User: The target is a WXG100 family type VII secretion target from Amycolatopsis.

Target sequence: MDASPDGGTEAAATTFAARAQEATRNLYRQASGLDGGGGLGSAAEVSEVLASLRLLTENVGRSLPELGAWLERRMCAGDLPQREFDAITRSVFDAASALARAQNLTMQLSQELGAAEVASRELMA

Starting nanobody, numbered sequentially along the chain: QVQLVESGGGLVQAGGSLRLSCAASGSPISNLWVGWYRQAPGKQRDFLAVIFLFGGTYYADSVKGRFTISRDNAKNTAYLQMNSLKVEDTAVYYCAARDAFNRGYEYWGQGTQVTVSS

Co-folded model of the target and the binder:
Amino acid sequence: MDASPDGGTEAAATTFAARAQEATRNLYRQASGLDGGGGLGSAAEVSEVLASLRLLTENVGRSLPELGAWLERRMCAGDLPQREFDAITRSVFDAASALARAQNLTMQLSQELGAAEVASRELMA
Amino acid sequence: QVQLVESGGGLVQAGGSLRLSCAASGSPISNLWVGWYRQAPGKQRDFLAVIFLFGGTYYADSVKGRFTISRDNAKNTAYLQMNSLKVEDTAVYYCAARDAFNRGYEYWGQGTQVTVSS
């Protein structure tokens, strides 16, 4: 299952990642009141933002294994050396292992955002 | 600490099959790159196969189509299925692993002898 990157158009994955980065930056500006942001208006709004951030975190967590798998398969795209683990396999391992650890952290983050959402709903009563 | 224990080696006639096992402890095998290597007397150690964190596999040309690496997460064990064995496959076979959650360490098993007779 290979991604199909090319240089003829900007890769759709990078465009979506950039949009996510900008959207979350705008969330920070809105919530903090910076640059003309209005701040947050209610516990309900906070709860809705937390629910959306939980889903965002889950989607990040689903994407990380796909990136890791792509990197691992890319290592196999040509005739790799018939030798022990070498410097190039070490670099791919470092990247893939960091993505595996990051995926574990997104699970934990999603759980904590869920707990925050539940608790914030109590403020609406 | 990850510990690796190979088993399943032995004497087999050319054309036969063996399955080697690499039992891991200290970490879930799904957190490991697991590779198989072999070393014949007087030769350098040769890479054979690897199974990656996200399930992909890669094989040396000398064993493609004859050897298959796999893992069983429930048994915390990786396997090397070796078919169509040749006398030149005679060697000590080793498994090795790198742990995604204990960076900087490469772990090796003790080795298991495979002898292919004509």
């Amino acid at each position: 299952m290979d991604a199909s990157p090319d240089g003829g158009t900007e890769a759709a994955a990078t465009t979506f990642a950039a949009r996510a980065q900008e959207a979350t930056r705008n969330l920070y500006r809105q919530a903090s009141g910076l640059d003309g942001g209005g701040g947050l208006g209610s516990a309900a709004e906070v709860s809705e933002v937390l629910a959306s951030l939980r889903l965002l975190t889950e989607n990040v967590g689903r994407s990380l294994p796909e990136l890791g798998a792509w990197l691992e398969r890319r290592m196999c795209a040509g005739d790799l050396p018939q030798r022990e683990f070498d410097a190039i396999t070490r670099s791919v391992f470092d990247a893939a292992s960091a993505l595996a650890r990051a995926q574990n952290l997104t699970m934990q983050l999603s759980q904590e955002l869920g707990a925050a959402e539940v608790a914030s709903r109590e403020l609406m009563a | 600490q990850v510990q690796l224990v190979e088993s399943g080696g032995g004497l087999v006639q050319a054309g036969g099959s063996l399955r080697l096992s690499c039992a891991a402890s200290g970490s879930p095998i799904s957190n490991l790159w697991v590779g198989w290597y072999r070393q014949a007397p007087g030769k350098q150690r040769d890479f054979l196969a690897v199974i990656f964190l996200f399930g992909g596999t890669y094989y040396a040309d000398s064993v493609k189509g004859r050897f298959t690496i796999s893992r069983d997460n429930a048994k915390n064990t990786a396997y090397l299925q070796m078919n169509s064995l040749k006398v030149e496959d005679t060697a000590v076979y080793y498994c090795a692993a790198r742990d995604a959650f204990n960076r900087g360490y490469e772990y090796w098993g003790q080795g298991t002898q495979v002898t292919v007779s004509s």

Advisor: Every structure and every effect on binding here is computed, reflecting a prediction model's judgment of the interface rather than a measurement.

User: What happens to the binder with tyrosine in place of Phe54, asparagine in place of Ala100 and glutamine in place of Phe101?

Advisor: This mutant ranks worse than the start, which remains the working design. In CDR2, Tyr54 keeps phenylalanine's contacts and adds a hydrogen bond to the backbone of target Ala100. In CDR3, Asn100 behaves like alanine, but Gln101 only grazes target Arg101, where the ring lay against Arg101 and Asn104. Losing that ring may be the cost, though no substitution is isolated.

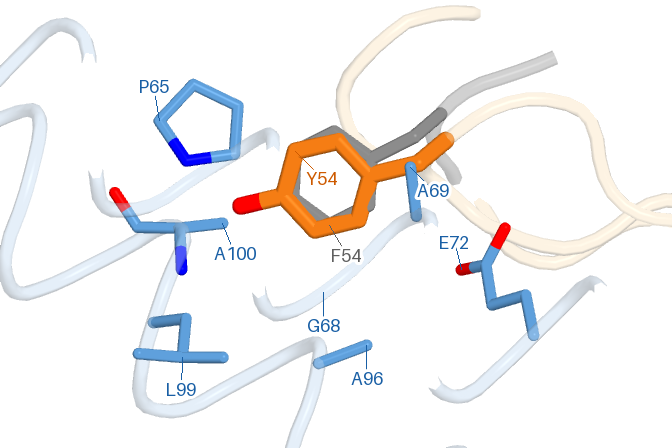
Tyrosine in place of Phe54 near target Pro65, Glu72 and Ala100, with the old side chain gray, the new one orange and target residues blue. These views use one predicted model apiece and draw its polar contacts as dashes; the text counts only contacts that most of the models share.

User: What about isoleucine in place of Phe52 and lysine in place of Arg98?

Advisor: It scores below the working design. Ile52 still meets target Glu72 and Met75, and Lys98 still meets target Phe93, while binder Trp33 loses target Val92. Such similar contacts leave the drop largely unexplained.

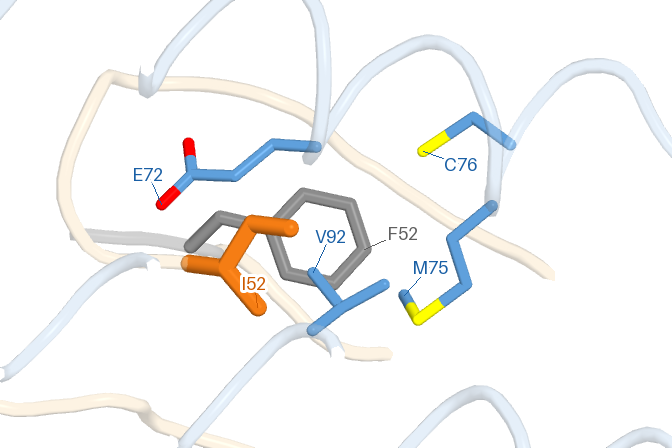
Isoleucine in place of Phe52, beside target Glu72, Met75 and Cys76.

User: And methionine in place of Ala100, tyrosine in place of Phe101 and threonine in place of Arg103?

Advisor: Predicted affinity increases, and this becomes the working design. Met100 keeps its contact with target Ser97 and extends to target Ala100, while Tyr101 hydrogen-bonds to target Asn104. Thr103 removes a positive charge near target Arg101, touches target Phe93 and forms a backbone hydrogen bond to target Arg90. Fuller packing and less repulsion could both help, but the credit is shared.

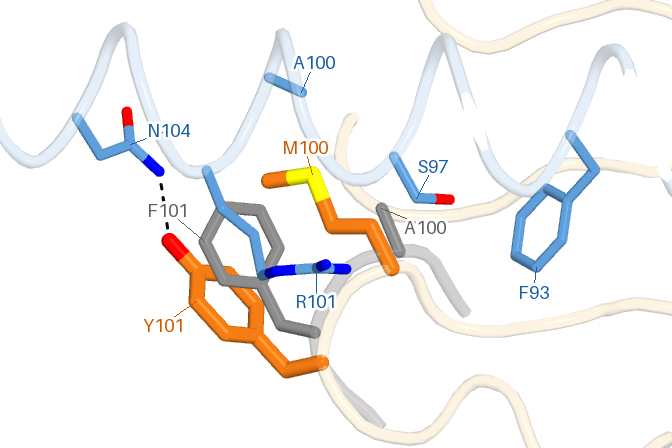
Methionine in place of Ala100 and tyrosine in place of Phe101, near target Ser97, Arg101 and Asn104.

User: What does serine in place of Gly56 do?

Advisor: The mutant ranks about the same, so glycine stays. Ser56 only brushes target Ala69, Glu72 and Arg73, and the backbone hydrogen bonds from binder positions 55 and 56 to Glu72 disappear. Those bonds appear dispensable here.

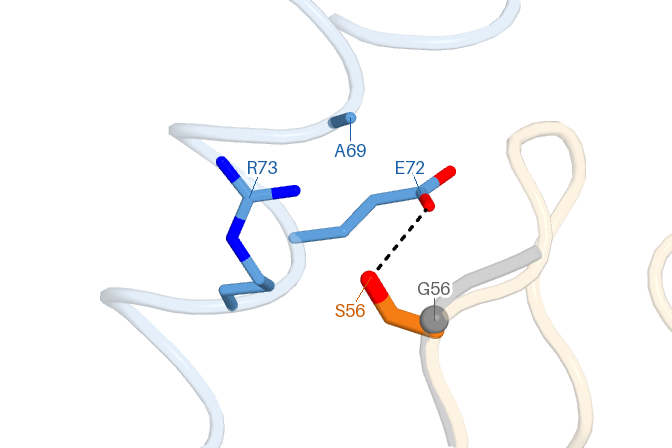
Serine in place of Gly56, near target Ala69, Glu72 and Arg73.

User: How about serine in place of Gly55, threonine in place of Tyr58 and phenylalanine in place of Thr103?

Advisor: A weaker binder is expected. Tyr58 spanned target Met75, Cys76 and Phe85, whereas the short threonine touches just target Leu80. Ser55 gives up the backbone bond to target Glu72, and Phe103 trades target Arg90 and Phe93 for a faint contact with Asp94. Any of these losses could matter.

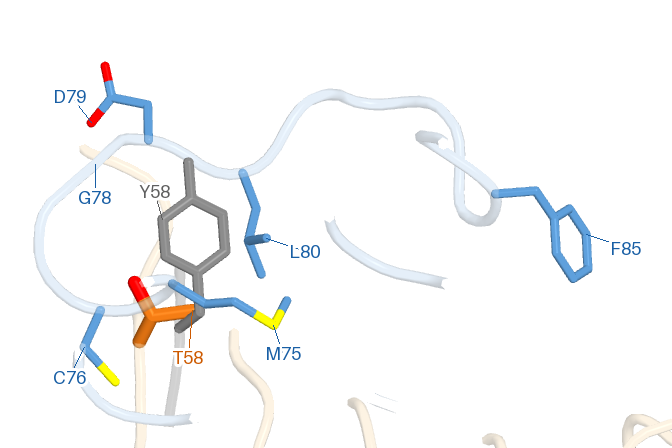
Threonine in place of Tyr58, among target Met75, Cys76, Leu80 and Phe85.

User: What if the binder has tyrosine in place of Leu53?

Advisor: It scores below the working design. Leucine nestled against Phe93, Ala96 and Ser97 on a target helix. Tyrosine keeps the backbone bond to target Glu72 but shifts to target Ala100, and neighboring binder residues rearrange. The ring seems too bulky for leucine's spot.

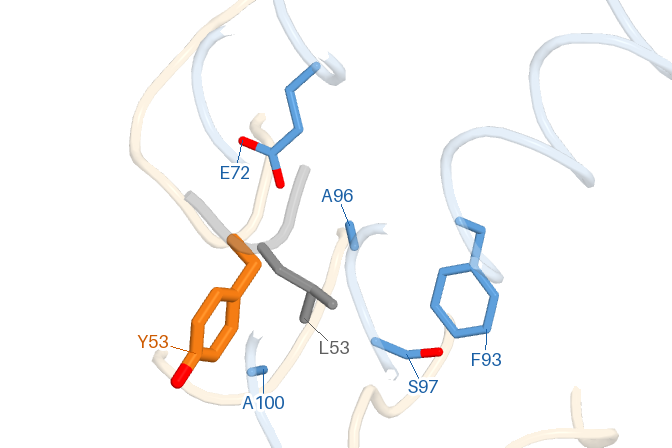
Tyrosine in place of Leu53, near target Phe93, Ala96, Ser97 and Ala100.

User: And tryptophan in place of Leu53?

Advisor: The mutant ranks far worse. The model cannot place the binder reliably, so there are no new contacts to interpret. Together with tyrosine, this suggests that large aromatics crowd the space by target Phe93 and Ala96.

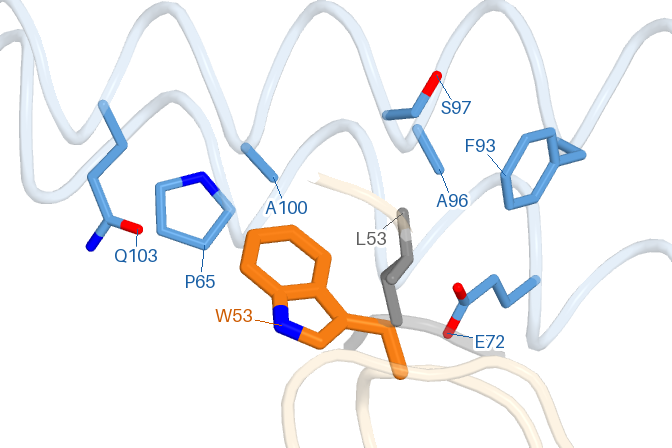
Tryptophan in place of Leu53, near target Glu72, Phe93 and Ala96.

User: What comes of aspartate in place of Leu53 with leucine in place of Phe54?

Advisor: By the model, it is far less likely to bind, and its placement is uncertain. Aspartate would bring negative charge to a mostly nonpolar patch near target Glu72. Leucine would replace a ring that bridges the target's helices, from Pro65, Gly68 and Ala69 to Ala96, Leu99 and Ala100. Either could be responsible.

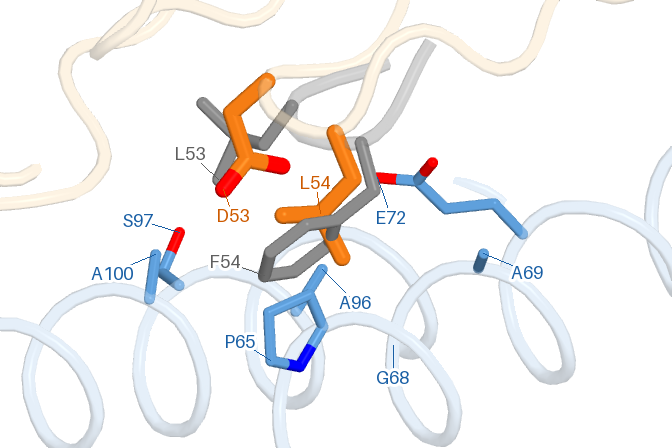
Leucine in place of Phe54 and aspartate in place of Leu53, laid onto the working design's pose near target Pro65, Glu72 and Ala96.

User: How does alanine in place of Gly56 fare?

Advisor: It ranks better and is carried forward. Ala56 retains the backbone bond to target Glu72 and now rests against Glu72 and Arg73. A methyl group seems to fill a small gap, where the more polar serine made only glancing contact and brought no gain.

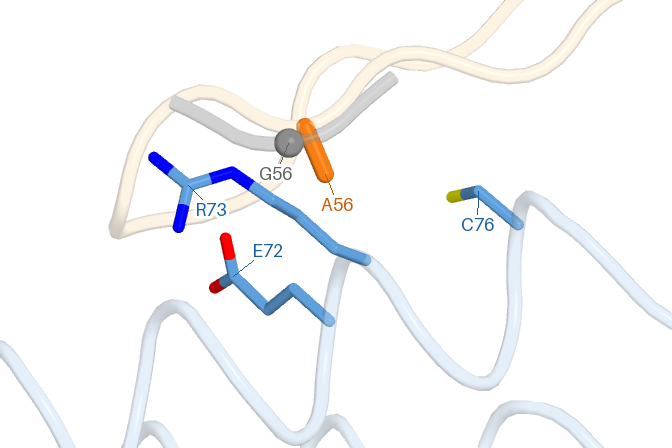
Alanine in place of Gly56, beside target Glu72, Arg73 and Cys76.

User: What about isoleucine in place of Phe54, phenylalanine in place of Tyr101 and phenylalanine in place of Thr103?

Advisor: Predicted affinity decreases sharply, and no dependable binding arrangement emerges. The mutant gives up the helix-bridging ring at 54, the hydroxyl that bonded to target Asn104, and the small side chain by target Phe93. The starting design has a defined pose with Phe101, so the other substitutions are likelier culprits.

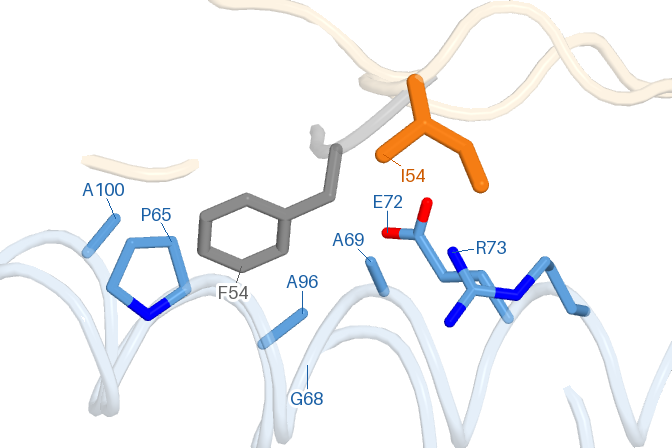
Isoleucine in place of Phe54, near target Pro65, Ala69 and Ala96.

User: And methionine in place of Trp33 with aspartate in place of Gly104?

Advisor: This mutant is expected to be a stronger binder and becomes the working design. In CDR1, the flexible Met33 keeps tryptophan's contact with target Phe93 and also reaches Thr89. Gly104 had no lasting contact, whereas Asp104 forms a salt bridge with target Arg90. The charge pairing is a plausible contributor, though it is not tested alone.

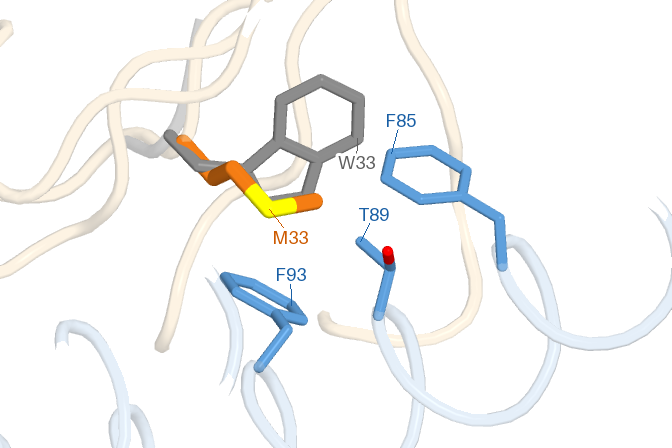
Methionine in place of Trp33, near target Phe85, Thr89 and Phe93.

User: What follows from arginine in place of Met33?

Advisor: It scores above the working design and takes over that role. Arg33 still lies against target Phe93 but loses Thr89. Meanwhile, framework residues Arg45 and Phe47 gain backbone hydrogen bonds to Gln82 in a target loop, and binder Tyr58 loses target Phe85. Arg33 shows no salt bridge, so the benefit may come indirectly, from how the binder sits.

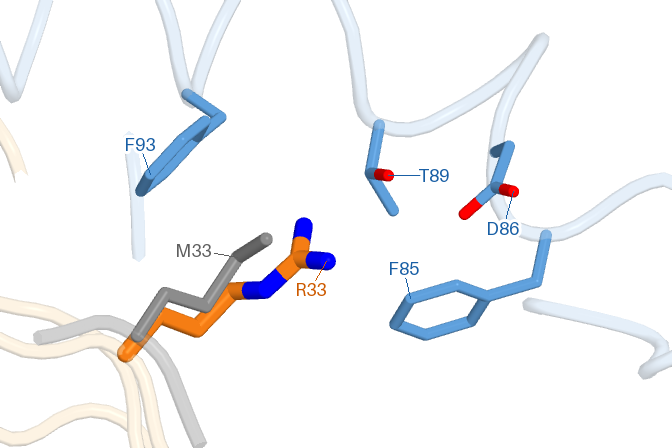
Arginine in place of Met33, near target Asp86, Thr89 and Phe93.

User: How about methionine in place of Phe54, proline in place of Gly55 and glutamine in place of Asp104?

Advisor: The mutant ranks far worse. Met54 covers most of the ring's patch but misses target Leu99. Pro55, lacking an amide hydrogen, loses the backbone bond to target Glu72, and neutral Gln104 loses the salt bridge to target Arg90. The damage could come from CDR2, CDR3 or both.

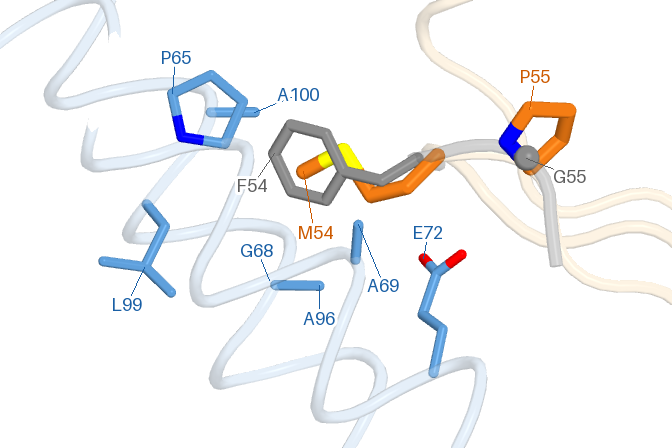
Methionine in place of Phe54 and proline in place of Gly55, near target Glu72, Ala96 and Leu99.

User: What does arginine in place of Tyr101 do?

Advisor: Predicted affinity decreases. Tyrosine lay along the target's Arg101 and hydrogen-bonded to its Asn104, while the new arginine merely skims Asn104. A positive side chain is probably a poor neighbor for the target's arginine, which an aromatic face suits well.

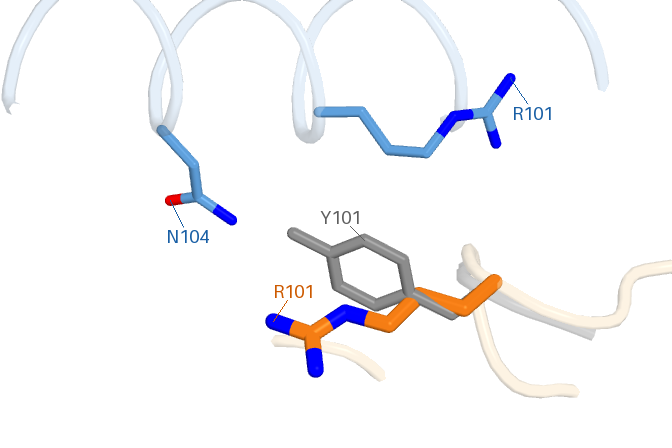
Arginine in place of Tyr101, near target Arg101 and Asn104.

User: And lysine in place of Val50, valine in place of Thr57 and threonine in place of Tyr101?

Advisor: It scores far below the working design. Lys50 loses valine's hydrophobic contact with target Phe85, and Thr101 hardly reaches target Arg101. Val57, like threonine, only grazes target Cys76. The framework's bonds to target Gln82 also vanish. Positions 50 and 101 look the likelier causes, but their effects cannot be separated.

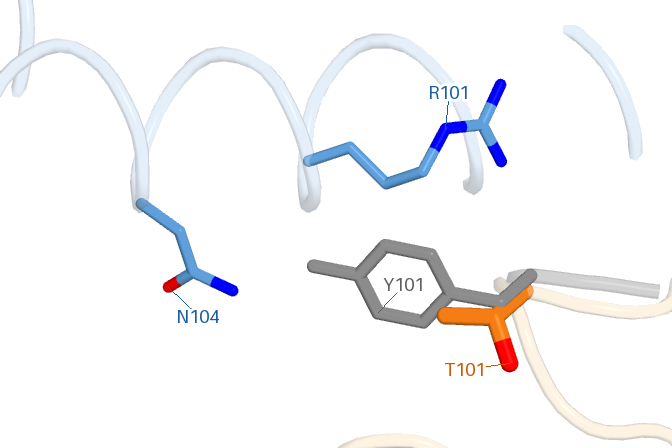
Threonine in place of Tyr101, near target Arg101 and Asn104.

User: What about tryptophan in place of Tyr101?

Advisor: The model finds it less likely to bind. Tryptophan keeps the contact with target Arg101 but loses the hydrogen bond to target Asn104, and a new salt bridge between binder Arg33 and target Asp86 does not compensate. Tyrosine's size and hydroxyl seem to matter beyond having a ring.

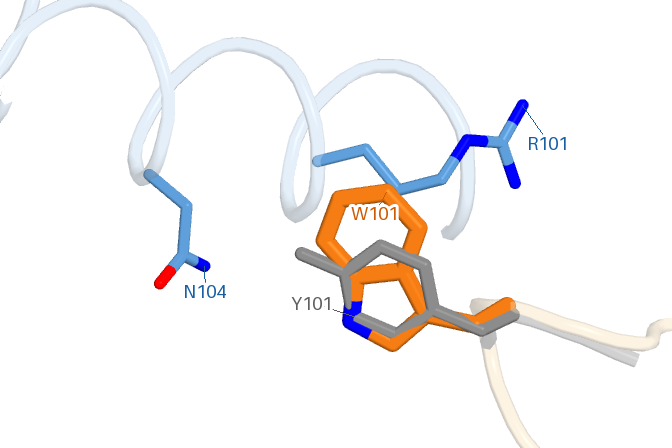
Tryptophan in place of Tyr101, near target Arg101 and Asn104.

User: How does the binder fare with tyrosine in place of Gly55 and arginine in place of Met100?

Advisor: It ranks worse. Tyr55 keeps the backbone bond to target Glu72 without adding packing, and binder Phe54 loses target Leu99. Arg100 gains a hydrogen bond to target Asn104 but loses methionine's packing against target Arg101. Like charges there may hurt, though the substitution at 55 could too.

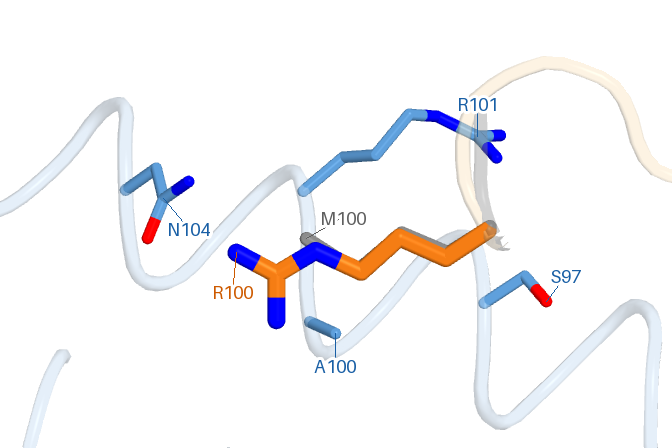
Arginine in place of Met100, near target Ser97, Ala100, Arg101 and Asn104.

User: Which design is best overall?

Advisor: The working design, with Arg33, Ala56, Met100, Tyr101, Thr103 and Asp104, ranks far better than the start, and its predicted interface is confident.

Its sequence: QVQLVESGGGLVQAGGSLRLSCAASGSPISNLRVGWYRQAPGKQRDFLAVIFLFGATYYADSVKGRFTISRDNAKNTAYLQMNSLKVEDTAVYYCAARDMYNTDYEYWGQGTQVTVSS

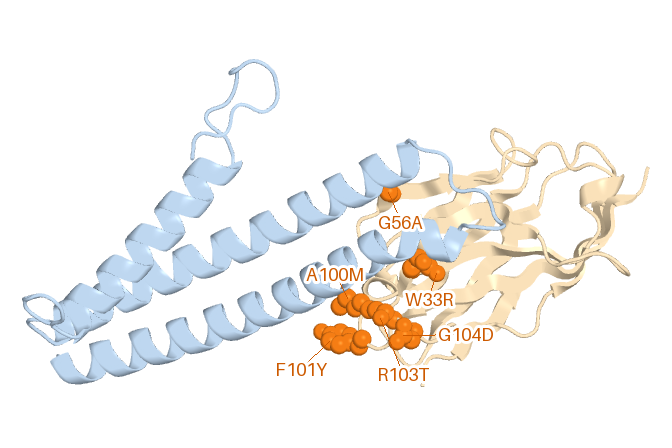
The whole final complex, with the target pale blue, the binder pale orange and side chains that differ from the start as orange spheres.

User: What does this target want from a binder?

Advisor: The predictions favor a largely hydrophobic CDR2 across the target's helices, with backbone hydrogen bonds to target Glu72. That means leucine at binder position 53, phenylalanine at 54, glycine at 55 and alanine at 56, with Val50, Phe52 and Tyr58 covering the region around target Cys76, Leu80 and Phe85. Of these, only 53 and 56 are tested alone.

In CDR3, they favor tyrosine at 101 to engage target Arg101 and Asn104. With evidence only from combined substitutions, they also favor methionine at 100, threonine at 103 and aspartate at 104 opposite target Arg90. In CDR1, arginine at 33 beside target Phe93 is preferred to methionine.

The predictions argue against large aromatics at 53, arginine or tryptophan at 101, and probably any positive charge near target Arg101. Every mutant that replaces Phe54 or Gly55 also ranks worse, although each carries other substitutions.